The starting design is a 93-residue minibinder that lays its third and fourth helices against its target, a response regulator receiver domain-containing protein from Pelagibacterium luteolum.

Target sequence: MIRVLYVEDESLLAISVEEVMESEGYRVQLAHDGDEGLELASSFNPQIIVTDYMMPRLDGLSMVRKLREAGVTVPVIVTTAVPEESLSPELQEQYDIYLGKPFTDAEIIDALRRFNVTV

Starting design: DRLDEVIDILKAFVDGPIDKDEQDEVLDLLEEEKDEVKEKYPHHPDLRMYIEFFTRLRDAFKRFVKDEDRDSRKRRFQRLIRIVELLKERLEQ

The binder's Phe53, Ile83, Leu86 and Leu87 cover a target helix around Leu12, Ile15 and Ser16. Binder arginines reach the target's Glu10, Glu19, Glu22 and Asp105, and helix 3 also meets the target loop from Pro102 to Thr104.

Every structure and binding outcome here is computed, and nothing has been measured. Each design mutates the binder's parent sequence, meaning the best so far, and is compared with it.

## Position 49

The first design has tyrosine in place of Met49, a helix 3 residue that only grazes the target's Pro102. Would it be predicted to bind better or worse than the parent sequence?

Far worse. No reliable pose emerges, and the methionine's slight contact does not explain why. The parent sequence stays.

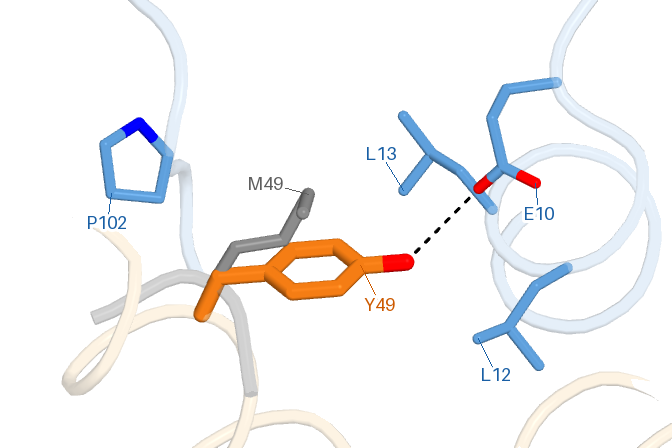
Tyrosine in place of Met49 near the target's Glu10, Leu12, Leu13 and Pro102, with the old side chain gray, the new one orange and target residues blue. Throughout, dashed lines are the polar contacts of just the one model drawn; the description keeps to bonds found in a majority of the models.

## Position 52

Glu52, on helix 3, rests against the target's Thr104. How would you rate threonine in its place for predicted binding?

Most likely very beneficial, and this becomes the parent sequence. Thr52 just brushes the target's Pro102 and Phe103, while the binder's Arg56 stops packing against Asp105 but keeps its salt bridge there. With so little new contact, the gain may come from removing a negative charge near an acidic target surface.

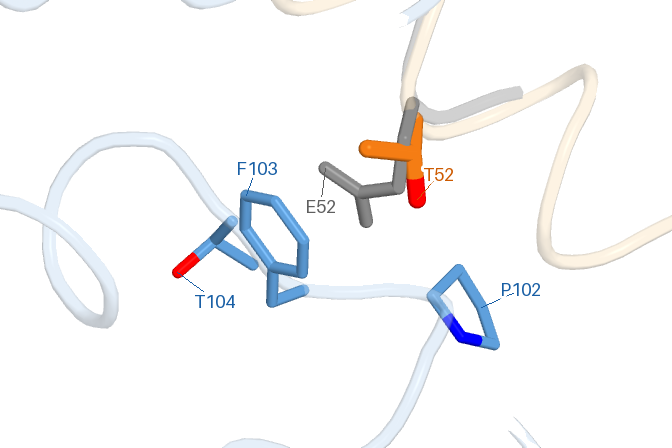
Threonine in place of Glu52, with the target's Pro102, Phe103 and Thr104.

## Position 56

Arg56, on helix 3, lies against the target's Ser16 and Val20, hydrogen-bonds to the Phe103 backbone and forms a salt bridge with Asp105. Is methionine in its place a predicted improvement?

No, a large step backward, with no dependable pose. Methionine is long enough to pack but has neither a charge nor a hydrogen-bond donor, so it probably cannot tie the target's helix and loop together.

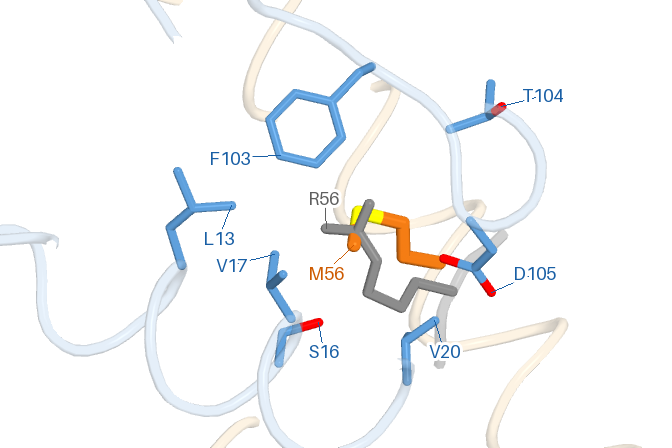
Methionine in place of Arg56, with the target's Ser16, Val20, Phe103 and Asp105.

## Position 53

Phe53, on helix 3, sits against the target's Leu12 and Leu13. With methionine in its place, is binding expected to be better or worse?

Better, and the mutation is carried forward. Met53 packs against the target's Leu12 and Ser16, and the binder's Arg76 gains a salt bridge to Glu19. A flexible hydrophobic chain may fit this patch more comfortably than a rigid ring.

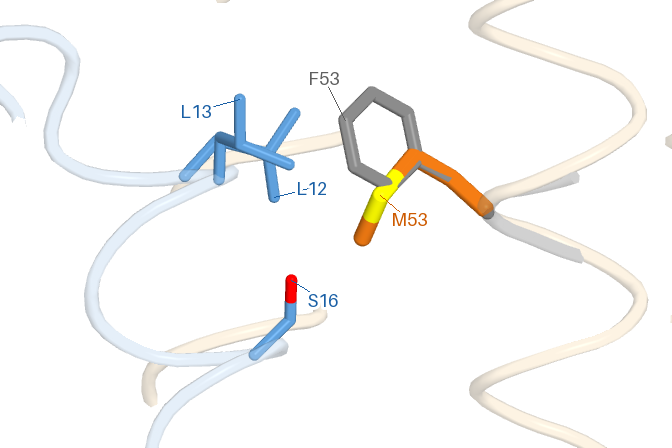
Methionine in place of Phe53, with the target's Leu12, Leu13 and Ser16.

## Positions 48 and 63

This design has lysine in place of Arg48 and asparagine in place of Arg63, both on helix 3. Arg48 touches the target's Pro102, while Arg63 pairs with Glu19 and both packs against and hydrogen-bonds to Ser23. How does the pair rate for predicted binding?

Most likely very harmful. The binder has no convincing placement. Asparagine lacks arginine's reach and charge, which could matter, but the two mutations cannot be judged separately here.

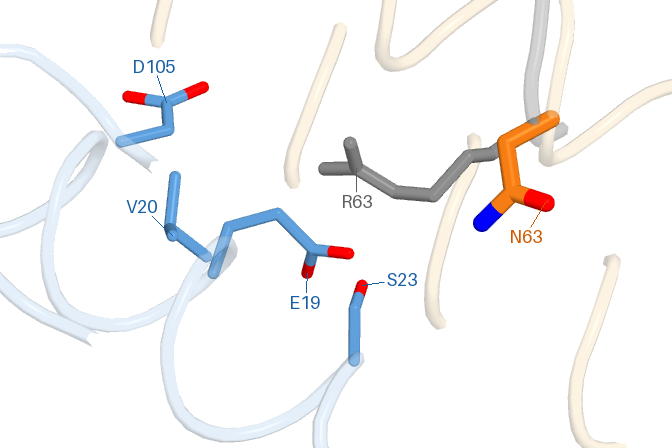
Asparagine in place of Arg63, with the target's Glu19, Val20, Ser23 and Asp105.

## Positions 76 and 86

On helix 4, Arg76 forms a salt bridge with the target's Glu19 and a hydrogen bond with Ser23, and Leu86 lies against Ser11 and Leu12. Are histidine in place of Arg76 and valine in place of Leu86 predicted to improve on the parent sequence?

No, they are a major setback, and the pose is uncertain. Histidine is mostly uncharged and both replacements are shorter, so either could leave a contact unmade.

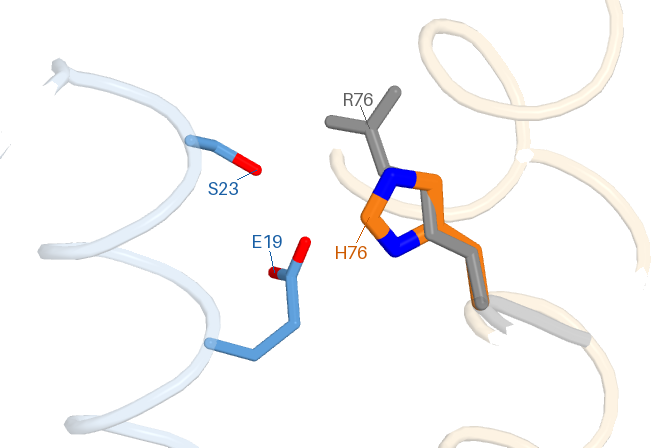
Histidine in place of Arg76, overlaid on the parent's pose, with the target's Glu19 and Ser23.

## Position 63

Here the only mutation is tyrosine in place of Arg63, the partner of the target's Glu19 and Ser23. Would the modelled binding be better or worse?

Much worse, with no trustworthy pose. Tyrosine can donate a hydrogen bond, but its stiff, neutral ring is probably a poor substitute for arginine's charged tip on this acidic surface.

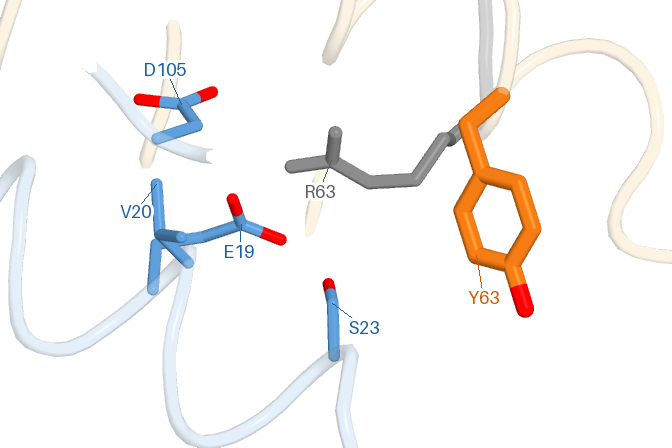
Tyrosine in place of Arg63, overlaid on the parent's pose, with the target's Glu19, Val20, Ser23 and Asp105.

## Position 63 again

Lysine in place of Arg63 keeps a positive charge where arginine meets the target's Glu19 and Ser23. How would you rate its predicted effect?

Very harmful, most likely. Lys63 pairs with the target's Glu24 instead, and the binder's Arg76 also loses its bonds to Glu19 and Ser23. Charge alone seems insufficient; arginine's broad tip, which can make several hydrogen bonds, may hold this network together.

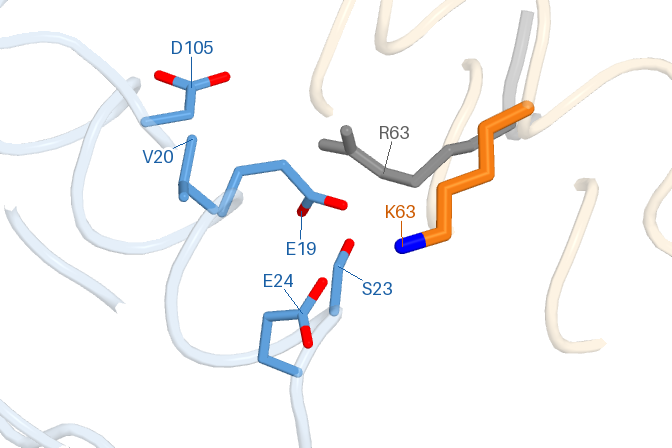
Lysine in place of Arg63, with the target's Glu19, Ser23, Glu24 and Asp105.

## Position 64

Phe64, on helix 3, leans on the target's Glu19. Is tyrosine in its place expected to be an improvement?

No, a long step backward. Tyr64 keeps the packing and adds a hydrogen bond to Glu19, but the binder's Arg76 loses its salt bridge there, and both Arg63 and Arg76 lose hydrogen bonds to the target's Ser23. The new hydroxyl may compete with the arginines, costing more than it adds.

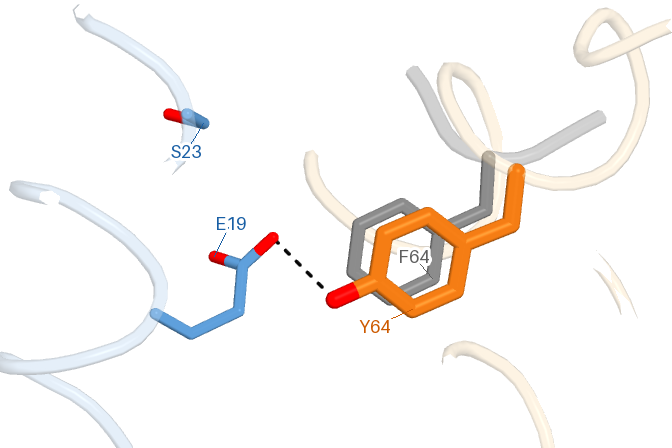
Tyrosine in place of Phe64, with the target's Glu19 and Ser23.

## Positions 83 and 90

On helix 4, Ile83 packs against the target's Ile15 and Ser16, and Arg90 pairs with Glu10. With methionine in place of Ile83 and proline in place of Arg90, is predicted binding better or worse?

Far worse. Met83 adds the target's Leu12 to its contacts and the binder's Met53 reaches Leu13, but Pro90 makes no consistent contact, and the binder's Arg63 and Arg76 lose their hydrogen bonds to Ser23. Proline removes a salt bridge and tends to disrupt helices, making it a plausible but unproven cause.

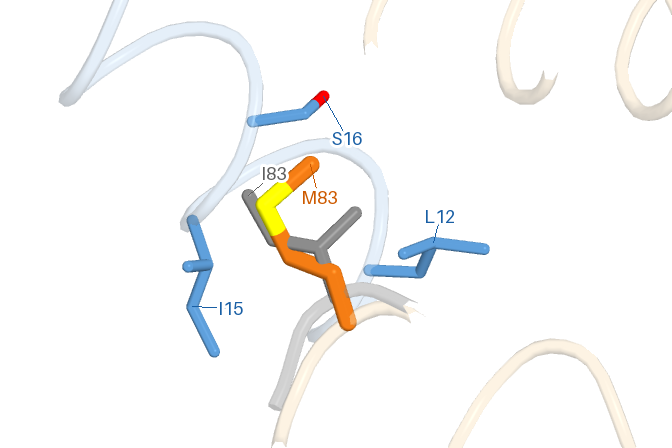
Methionine in place of Ile83, with the target's Leu12, Ile15 and Ser16.

## Positions 79 and 86

This helix 4 design has glutamine in place of Arg79 and valine in place of Leu86. Arg79 lies along the target's Ile15 and Glu19 and pairs with Glu22, while Leu86 covers Ser11 and Leu12. How do the mutations rate for predicted binding?

Most likely very harmful, and no clear pose is found. Glutamine cannot form a salt bridge, and valine has less reach and suits helices less well. Either or both may be responsible.

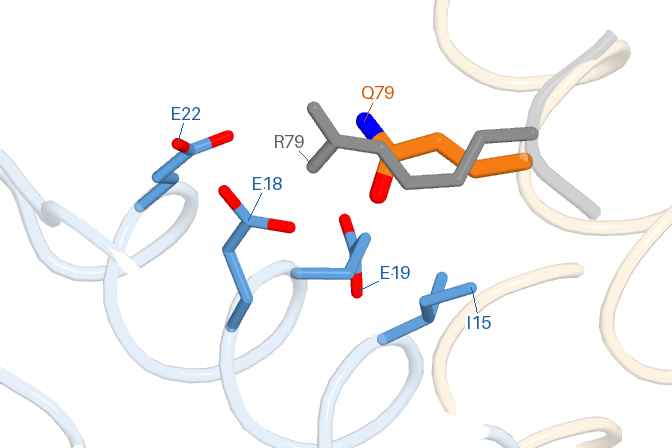
Glutamine in place of Arg79, overlaid on the parent's pose, with the target's Ile15, Glu18, Glu19 and Glu22.

## Position 76

Arg76 bonds to the target's Glu19 and Ser23. Is methionine in its place, as the sole mutation, a predicted improvement?

No, it falls far behind and lacks a reliable pose. Together with the histidine design, this suggests that the position needs a long, positively charged side chain.

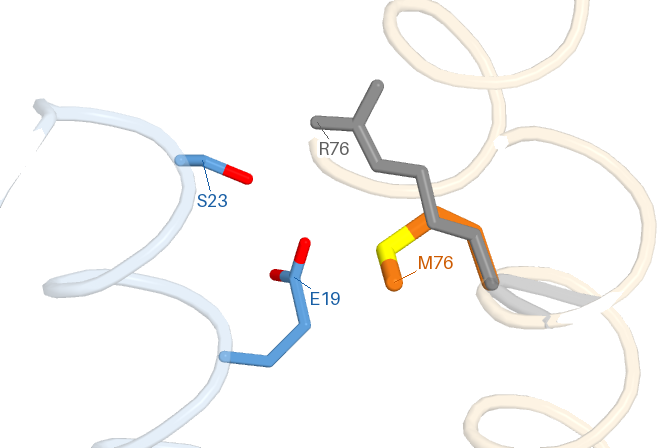
Methionine in place of Arg76, overlaid on the parent's pose, with the target's Glu19 and Ser23.

## Position 56 again

In the current parent sequence, Arg56 packs against the target's Ser16 and Val20, hydrogen-bonds to Ser16 and the Phe103 backbone, and pairs with Asp105. Would lysine in its place be expected to bind better or worse?

Much worse, with the binder's placement in doubt. Lysine keeps the charge, but its single amino group probably cannot span the partners that arginine reaches at once.

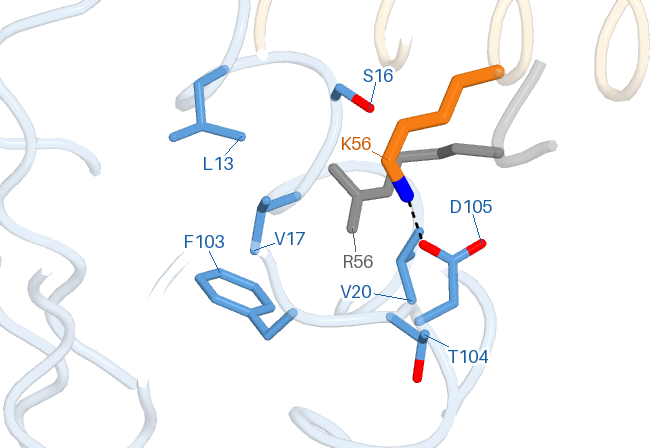
Lysine in place of Arg56, with the target's Ser16, Val20, Phe103 and Asp105.

## Position 48

Arg48, on helix 3, rests on the target's Pro102. How would you rate isoleucine in its place for predicted binding?

Very harmful, most likely. Ile48 still packs against Pro102, so the contacts leave the drop unexplained.

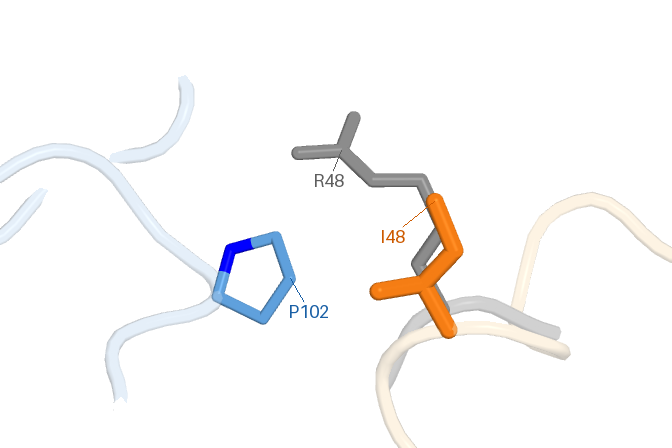
Isoleucine in place of Arg48, with the target's Pro102.

## Position 86

Leu86, on helix 4, touches the target's Ser11 and Leu12. Is tyrosine in its place predicted to improve on the parent sequence?

No, it is a big step backward, without a credible pose. The ring may be too bulky here. Since the designs with smaller valine also fare badly, leucine may be a close fit, although valine never appears alone.

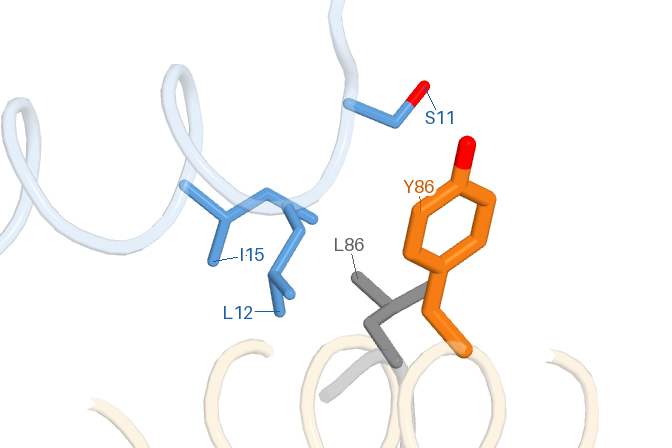
Tyrosine in place of Leu86, with the target's Ser11, Leu12 and Ile15.

## Positions 49 and 64

This helix 3 design has tyrosine in place of Met49, which skims the target's Pro102, and isoleucine in place of Phe64, which lies against Glu19. Is it predicted to bind better or worse?

Better, and both mutations join the parent sequence. Tyr49 hydrogen-bonds to the target's Glu10 and packs against Leu12, while Ile64 keeps the Glu19 contact. The binder's Arg79 gains packing and a salt bridge with Glu18, though Arg56 loses its hydrogen bond to Ser16 and Arg76 its hydrogen bond to Ser23.

Tyr49 alone fares badly in the starting design, so its effect seems to depend on context, perhaps on Thr52, Met53 or Ile64. Neither new mutation can take sole credit.

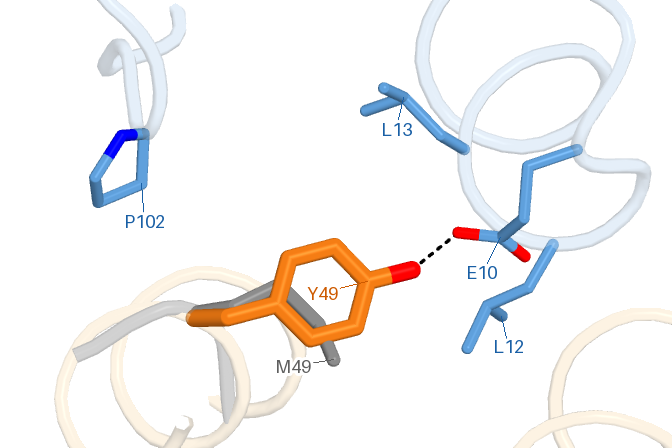
Tyrosine in place of Met49, with the target's Glu10, Leu12, Leu13 and Pro102.

## Positions 56 and 83

Arg56 links the target's Ser16 and Val20 to Phe103 and Asp105, while Ile83 sits on Ile15 and Ser16. How do glutamine in place of Arg56 and tyrosine in place of Ile83 rate for predicted binding?

Most likely very harmful. Gln56 makes only a hydrogen bond to Ser16. Tyr83 keeps the old contacts and, like the binder's Arg90, gains packing on the target's Leu12, but the binder's Arg63 lets go of Ser23. Losing Arg56 is a likely cause given its other replacements, though tyrosine may contribute.

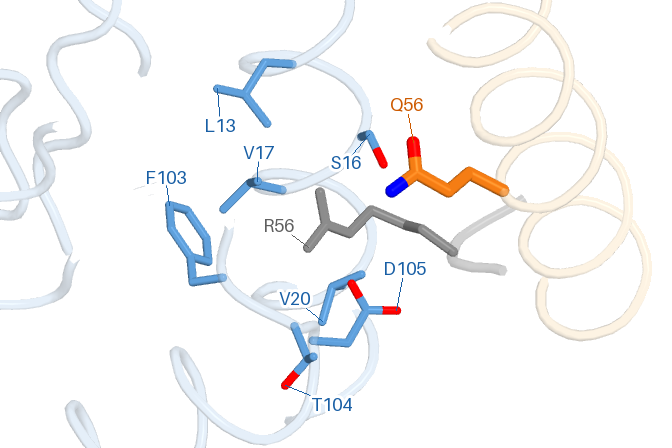
Glutamine in place of Arg56, with the target's Ser16, Val20, Phe103 and Asp105.

## What the target wants

The best design carries Tyr49, Thr52, Met53 and Ile64. It is predicted to bind far better than the starting design, with a confidently modelled interface.

Final design: DRLDEVIDILKAFVDGPIDKDEQDEVLDLLEEEKDEVKEKYPHHPDLRYYITMFTRLRDAFKRIVKDEDRDSRKRRFQRLIRIVELLKERLEQ

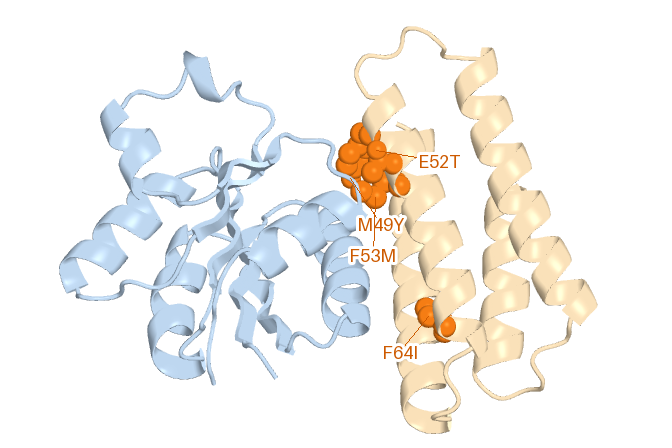
The final complex, with the target pale blue, the binder pale orange and side chains that differ from the start as orange spheres.

The predictions favor a hydrophobic core over the target's Leu12, Leu13, Ile15 and Ser16, supplied by the binder's Met53, Ile83, Leu86 and Leu87. In this setting, Tyr49 extends the core and bonds to the target's Glu10. They also favor a small, neutral residue at binder position 52 and a nonpolar one at 64.

Around the core, they favor arginines facing the target's acids. Arg56 joins the Phe103 backbone and Asp105, Arg63 now meets Ser23 and Asp105, and Arg76 pairs with Glu19; single replacements at all three are predicted to cost heavily. Arg48, beside the target's Pro102, also appears worth keeping. Support is less direct for Arg79, which pairs with Glu18, Glu19 and Glu22, and for Arg90 at Glu10, while Arg75 at Glu22 is untested.

The predictions argue against glutamate at binder position 52, tyrosine at 63, 64 or 86, and possibly proline at 90. They also disfavor lysine as a stand-in for arginine at 56 or 63, where the shape of the charged group seems to matter along with its charge.